The target is the ChsH2 C-terminal OB-fold domain-containing protein from Mycobacteriaceae.

Target sequence: MSALIAQDLFRVEGERAVLLGSRRTSVGVVKFPAERPELFDARPEIQRDIVPVELSTTGTLFTYTTQEFAPPLPYRGDRSPEHFQPYIVGYIELPEGLLVETLIVGVNAGDLRIGQPMRSTTTTVRFTDGQDYLTYAFTPA

Starting minibinder: GKREELRREVLEAYRELSEEIIKENNQEAQPILFRILHFLQDGDYRGMEKAIEILEKSSKSLSKKTRKALKKFVKAYKKYIQ

The two are predicted to dock like this:
Amino acid sequence: MSALIAQDLFRVEGERAVLLGSRRTSVGVVKFPAERPELFDARPEIQRDIVPVELSTTGTLFTYTTQEFAPPLPYRGDRSPEHFQPYIVGYIELPEGLLVETLIVGVNAGDLRIGQPMRSTTTTVRFTDGQDYLTYAFTPA
Amino acid sequence: GKREELRREVLEAYRELSEEIIKENNQEAQPILFRILHFLQDGDYRGMEKAIEILEKSSKSLSKKTRKALKKFVKAYKKYIQ
Repeated sequence: MSALIAQDLFRVEGERAVLLGSRRTSVGVVKFPAERPELFDARPEIQRDIVPVELSTTGTLFTYTTQEFAPPLPYRGDRSPEHFQPYIVGYIELPEGLLVETLIVGVNAGDLRIGQPMRSTTTTVRFTDGQDYLTYAFTPA
Repeated sequence: GKREELRREVLEAYRELSEEIIKENNQEAQPILFRILHFLQDGDYRGMEKAIEILEKSSKSLSKKTRKALKKFVKAYKKYIQ
């Protein structure tokens, strides 16, 4: 059984999450999640063109929204209104030229500003099996 | 190339629109705007068309500045998908 939310998506370095992406060296385009050439029928020259890259741990807030409903599975928490906490989802623009969808933690939505500096961090999420899993997030820098 | 440049123009117009909607604290429009970015990233043109339609139908709740930003975004997007 897979217990990993973010297998091969990030590694932890201190208090930061380092996202694991890929770059097409011929054109410089960076993607996250990483392109996996072994998982699609790519020519050898395309496979050699795709290299792994660790992404910047800082970026800027591109946009966000709050979620006021219990998240879909695998959310395991009590779904009653008095036990559910709203959470923030946003997009972070990284210097590599991409937008990453992520949880935003450690801040109230009213204190966020489009364009503000953000840094990666980690947070835990509770799955339906009652277990906590570590995942990446972003927070004000 | 040219397609990358058009995509950047769409994202810049989106950022401007997003900033205006958040500034005016439009809680009804913010989730729709977030879905628009998701559809753009996934190349889901049908979802995009529906989301744009919803946002345009609620234009009375948008300020004049936000409506201008929406029109600019729609124009950039249509150019990008041609």

All structures and binding effects described here are computed predictions, and none has been tested in the lab.

## Mutant 1: L37F

Q: The starting binder has no reliable placement on the target, so no contacts can be assigned to its L37, in helix 2. What does L37F do?

A: Computed binding goes down, and the start remains the running best. The mutant's placement is also uncertain, leaving no contacts to explain the drop.

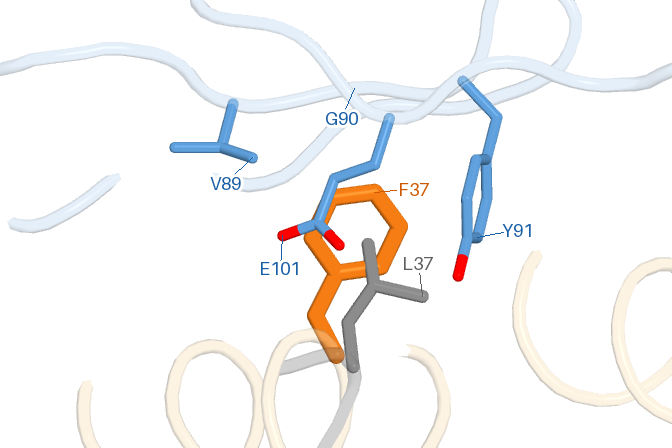
L37F near target V89, G90, Y91 and E101, with the old binder laid onto the new pose, the old side chain gray, the new one orange and target residues blue. Dashes in these pictures mark polar contacts in a single prediction; some don't hold up in repeat predictions, and the text doesn't count them.

## Mutant 2: F34H

Q: Binder F34, also in helix 2, likewise has no assignable partners. How does the more polar ring of F34H fare?

A: The modelled interaction gets weaker, so F34 stays. With neither version docking convincingly, the cause is unclear.

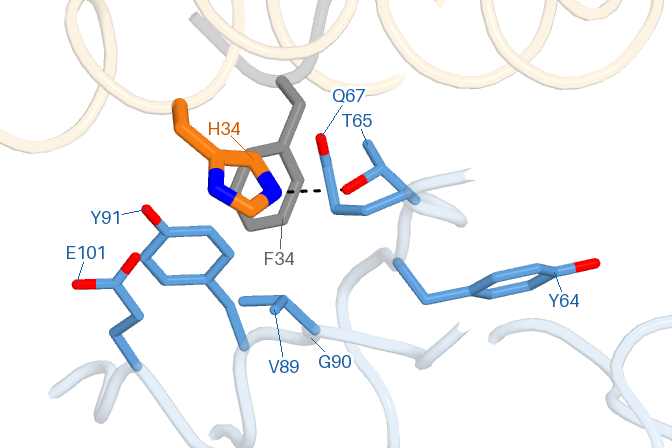
F34H with target Y64, T65, Q67, V89, G90, Y91 and E101.

## Mutant 3: P31H

Q: Helix 2 of the binder contains a proline, its contacts equally uncertain. What happens with P31H?

A: Computed binding goes up sharply, making this the running best. The binder now takes a defined position, with H31 just grazing target T65. So light a contact seems too little to explain the gain. Proline lacks the backbone NH that helices use for hydrogen bonding, so removing it may let helix 2 adopt a shape that fits.

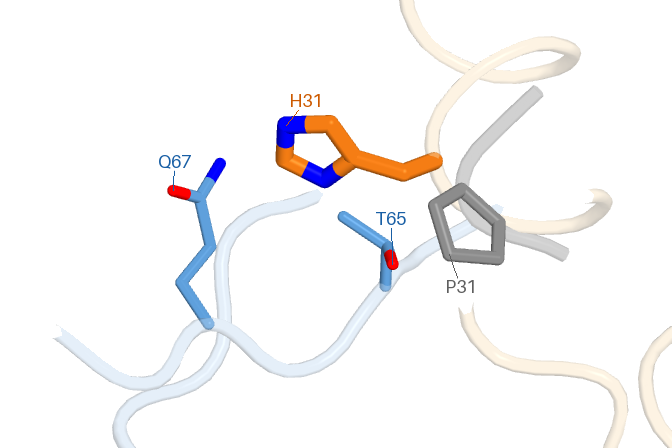
P31H beside target T65 and Q67.

## Mutant 4: F34M

Q: Binder F34 now lies against target T63, Y64, T65, V89, G90, Y91 and E101. What comes of F34M?

A: The modelled interface deteriorates, and F34 is kept. Methionine reaches only target T65, V89, G90 and Y91. Binder H31 gains a hydrogen bond to target Q67, but binder Q30 loses one to the backbone of target Y64. A flexible chain probably covers these strands less well than a flat, nonpolar ring.

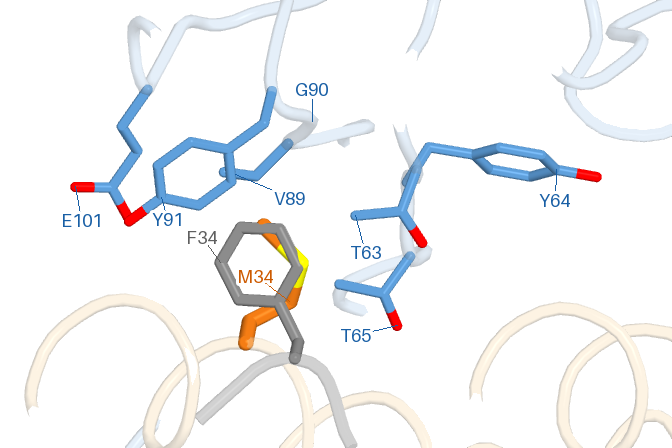
F34M against target T63, Y64, T65, V89, G90, Y91 and E101.

## Mutant 5: H38R

Q: Binder H38, in helix 2, hydrogen-bonds to target Y91. What does H38R change?

A: The modelled interaction gets stronger, and H38R joins the running best. Arginine trades that hydrogen bond for a salt bridge with target E101. Its reach and dependable positive charge probably suit the acidic partner.

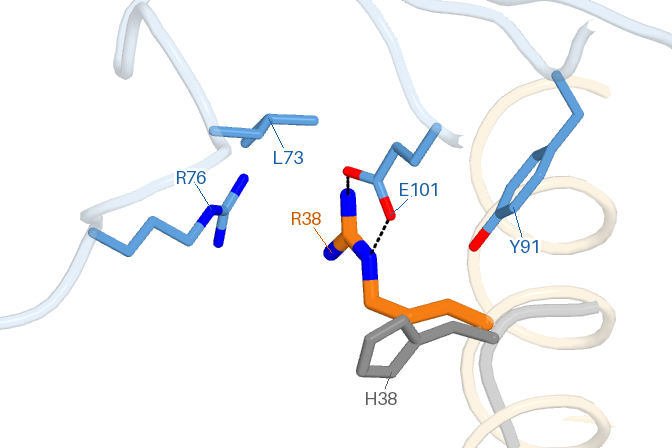
H38R with target L73, R76, Y91 and E101.

## Mutant 6: F34E and L37Y

Q: Binder F34 covers the strands around target G90, while binder L37 touches target F62, Y91 and L99. How do F34E and L37Y fare together?

A: Computed binding goes down, and neither is kept. E34 hydrogen-bonds to target Q67 but sits near the like charge of target E101, while Y37 rests on target Y91 and E101.

The whole binder shifts. Its R8 gains a salt bridge with target E93, its L11 meets target L99, and its R15 hydrogen-bonds to the backbone of target F62. Meanwhile, binder Y14, I22 and Q30 lose contacts with target F62, I114 and Y64, respectively. Charge repulsion and the missing ring are plausible causes, though the two mutations cannot be separated.

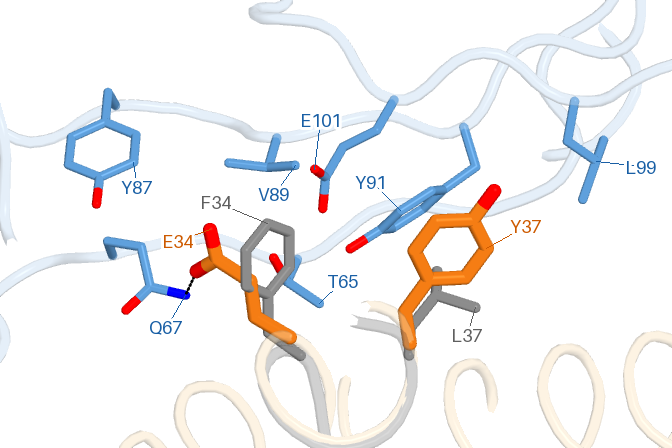
F34E and L37Y near target Q67, Y91, L99 and E101, with the old binder laid onto the new pose.

## Mutant 7: F34Y and R38N

Q: Binder F34 sits on its patch of strands, and binder R38 pairs with target E101. What follows from F34Y plus R38N?

A: The modelled interface deteriorates badly, so the running best stands. The binder no longer docks in any dependable way. Asparagine cannot form the salt bridge, and tyrosine's hydroxyl may be hard to accommodate, so either or both could be responsible.

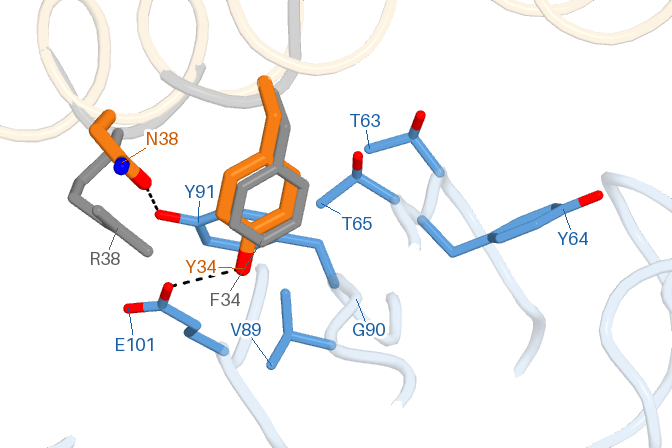
F34Y and R38N with target T63, Y64, T65, V89, G90, Y91 and E101.

## Mutant 8: D42N

Q: Binder D42, in helix 2, makes no lasting contact with the target. Does D42N matter?

A: Computed binding goes up, and the mutation is carried forward. N42 has no regular partner either, so contacts do not explain the gain. Shedding a negative charge might ease the approach to a surface bearing target E93 and E101.

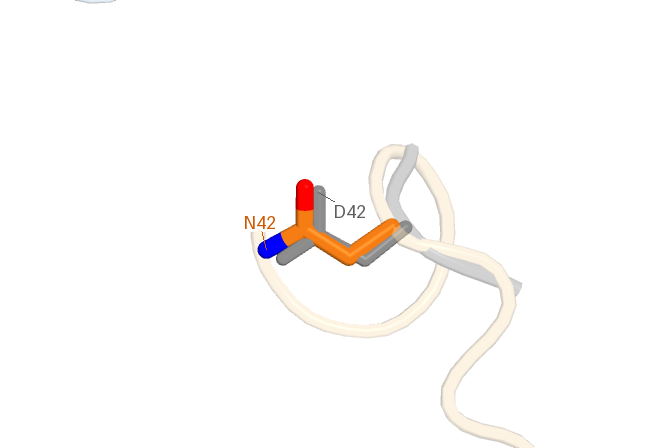
D42N, with no target residue close enough to draw.

## Mutant 9: Q41V and Y77F

Q: Binder Q41, in helix 2, leans on target Y91 and L99, while binder Y77, in helix 4, has no consistent target partner. What do Q41V and Y77F do?

A: The modelled interface improves, and both enter the running best. V41 keeps the same partners, F77 stays off the interface, and binder L37 loses touch with target L99. A compact, nonpolar valine plausibly suits this greasy spot, but Y77F could also contribute through the binder's fold.

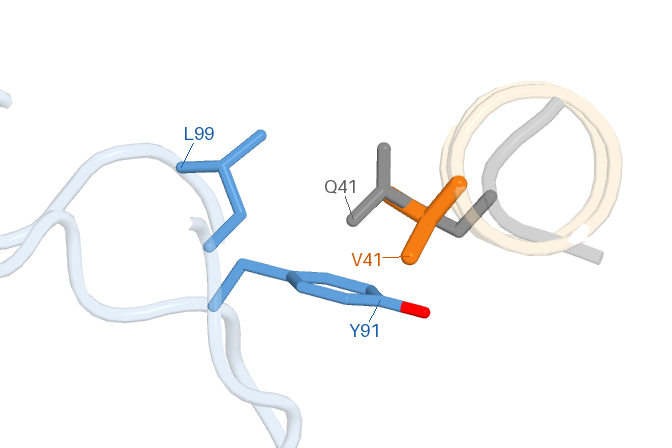
Q41V against target Y91 and L99.

## Mutant 10: A51K

Q: Binder A51, in helix 3, does not regularly touch the target. What is the effect of adding a charge with A51K?

A: Computed binding is about the same, and A51 stays. The lysine finds no stable target partner, which probably explains why it matters so little.

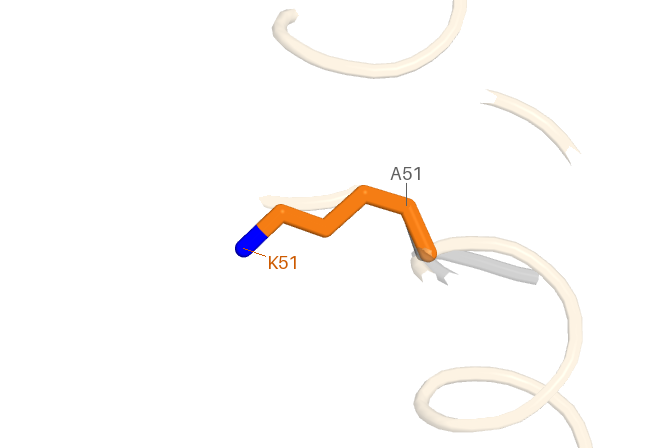
A51K, with no target residue near enough to show.

## Mutant 11: R15K

Q: Binder R15, in helix 1, rests on target F62 and forms a salt bridge with target E93. How does R15K compare?

A: The modelled interaction holds roughly steady, so R15 remains. Lysine loses the bridge but touches target F62 and I114, and binder L37 regains target L99. The added packing may offset the lost charge pair.

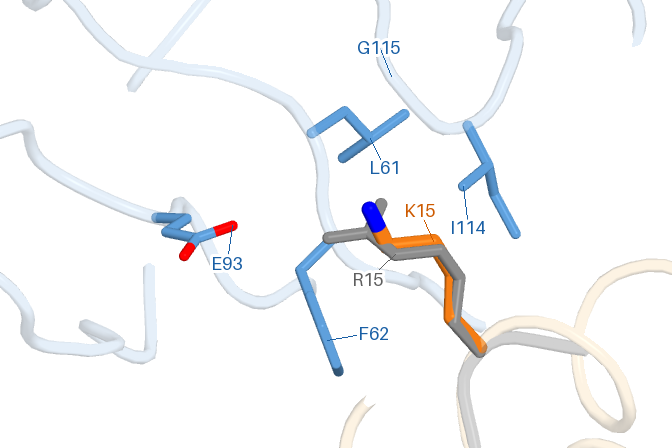
R15K among target L61, F62, E93, I114 and G115.

## Mutant 12: K2E

Q: Binder K2, at the start of helix 1, has no persistent target contact. What does the charge reversal K2E bring?

A: There is little change in computed binding, and the mutation is dropped. Binder L37 picks up target L99, but E2 stays unengaged, probably too remote for its charge to count.

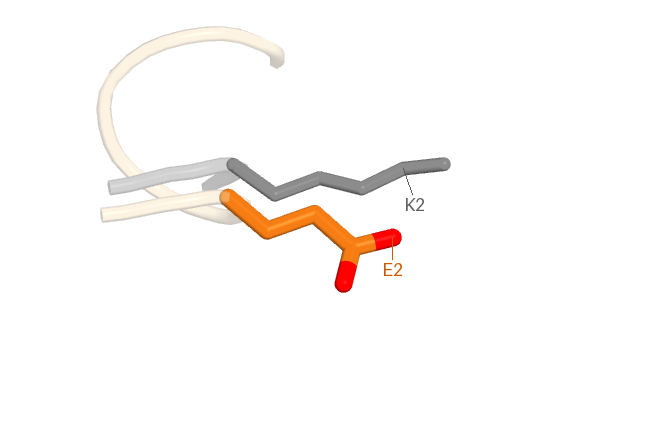
K2E, with no target residue within drawing range.

## Mutant 13: I52Y

Q: Binder I52, in helix 3, also lacks a regular target partner. What happens with I52Y?

A: The modelled interaction gets weaker, and I52 is retained. Y52 makes no lasting target contact and binder L37 gains target L99, so the interface offers no clear explanation. The larger ring may disturb packing among the binder's own helices.

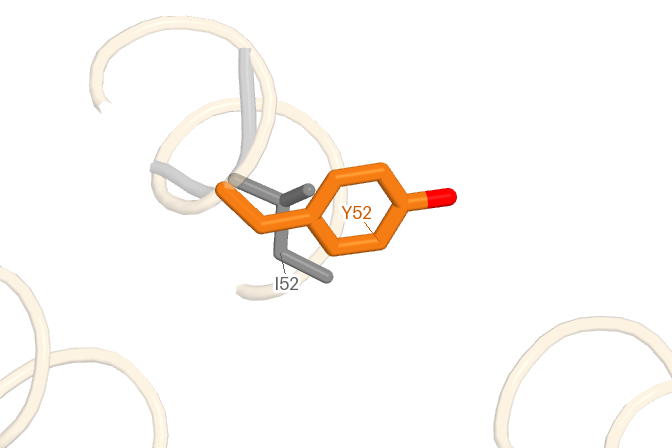
I52Y, with no target residue close enough to appear.

## Mutant 14: L37F

Q: In the running best, binder L37 nestles against target F62 and Y91. What does L37F do in this setting?

A: Computed binding goes down steeply, so leucine stays. F37 touches target T63 and L99 as well as the old partners, and binder Y14 gains a hydrogen bond to target T63. However, binder S18 loses its own hydrogen bond to that threonine, binder R15 its salt bridge with target E93, and binder Q30 its contact with target T65. The bulkier ring probably makes room for itself at the expense of the wider fit.

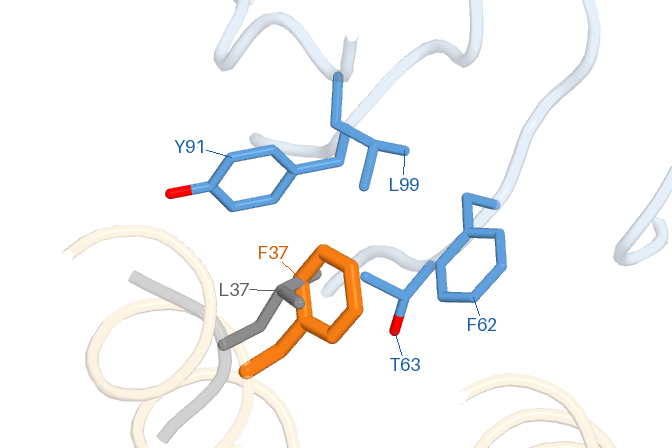
L37F with target F62, T63, Y91 and L99.

## Mutant 15: G1S and R15K

Q: Binder G1, at the chain's tip, has no settled target contact, while binder R15 engages target F62 and E93. What comes of combining G1S with R15K?

A: The modelled interface is about as good as before, and neither mutation is adopted. S1 finds no partner, and K15 again touches target F62 and I114 without the salt bridge, apparently an even trade.

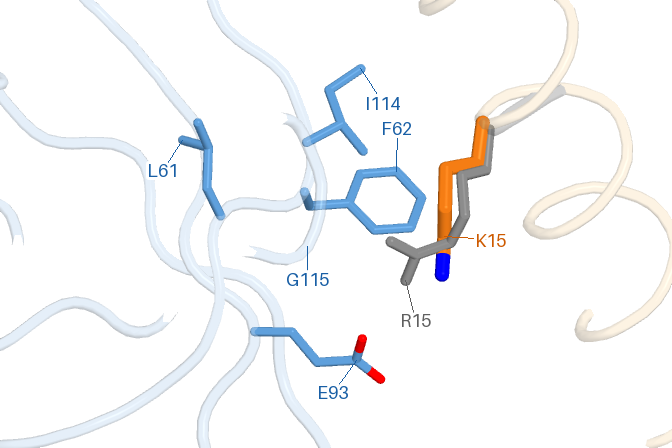
R15K beside target L61, F62, E93, I114 and G115.

## Mutant 16: V41F

Q: Binder V41 sits against target Y91 and L99. How does V41F fare?

A: The modelled interaction gets weaker, leaving valine in place. Phenylalanine touches the same residues, and binder R38 adds packing against target E101. No lost contact explains the decline, though the ring may be too large for this spot.

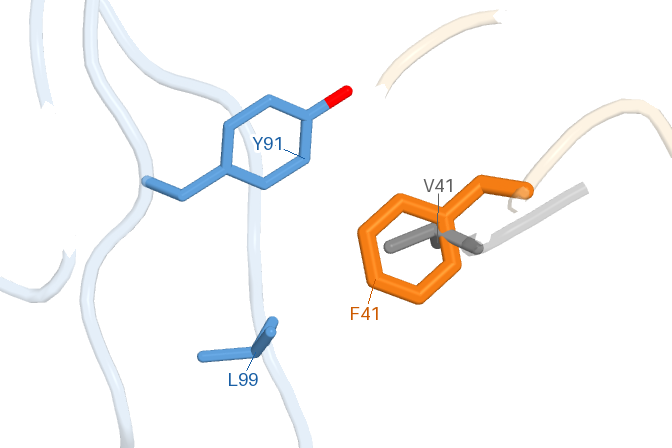
V41F against target Y91 and L99.

## Mutant 17: Q27H

Q: Binder Q27, early in helix 2, hydrogen-bonds to target T66. What does Q27H do?

A: Computed binding barely moves, and Q27 stays. Histidine makes no sustained target contact, binder R15 loses its bridge to target E93, and binder L37 regains target L99. The lost polar contacts may contribute little, or the new packing may compensate.

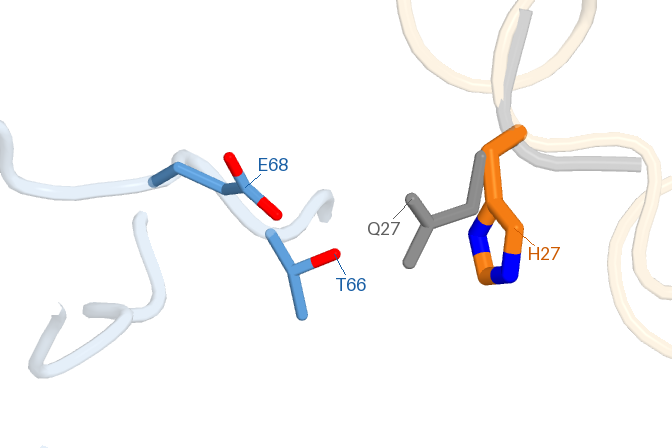
Q27H near target T66 and E68.

## The overall best

Mutant 9 is the best design, carrying P31H, H38R, Q41V, D42N and Y77F. Its computed binding is far above that of the start, and its interface is predicted with confidence.

Final sequence: GKREELRREVLEAYRELSEEIIKENNQEAQHILFRILRFLVNGDYRGMEKAIEILEKSSKSLSKKTRKALKKFVKAFKKYIQ

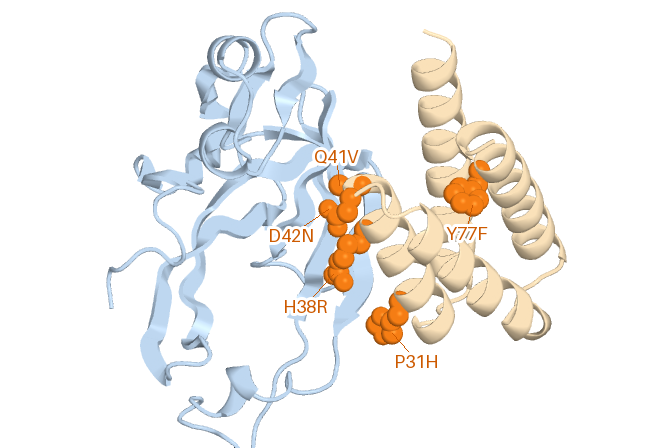
The final complex, with the target pale blue, the binder pale orange and side chains that differ from the start as orange spheres.

## What this target wants

The predictions favor two helices laid against the target's strands, with a nonpolar stripe on helix 2 at the center. Binder F34 covers the patch around target G90, binder L37 meets target F62 and Y91, and binder V41 meets target Y91 and L99. Phenylalanine is preferred at 34, with modest aliphatic side chains at 37 and 41.

Polar contacts flank that stripe. Arginine is favored at binder position 38, opposite target E101, and histidine over proline at 31. In the final model, binder H31 hydrogen-bonds to target T65 and the T66 backbone, binder Q30 to the target Y64 backbone, and binder Q27 to target T66.

Helix 1 widens the interface. Binder L11, Y14 and R15 gather around target F62, binder S18 hydrogen-bonds to target T63, and binder E19 and I22 touch target I114. Lysine does about as well as arginine at 15, so the bridge to target E93 appears replaceable.

The predictions argue against aromatic bulk at binder positions 37 and 41, flexible or more polar replacements for F34, and proline at 31. Even without direct target contact, they prefer asparagine to aspartate at 42 and isoleucine to tyrosine at 52.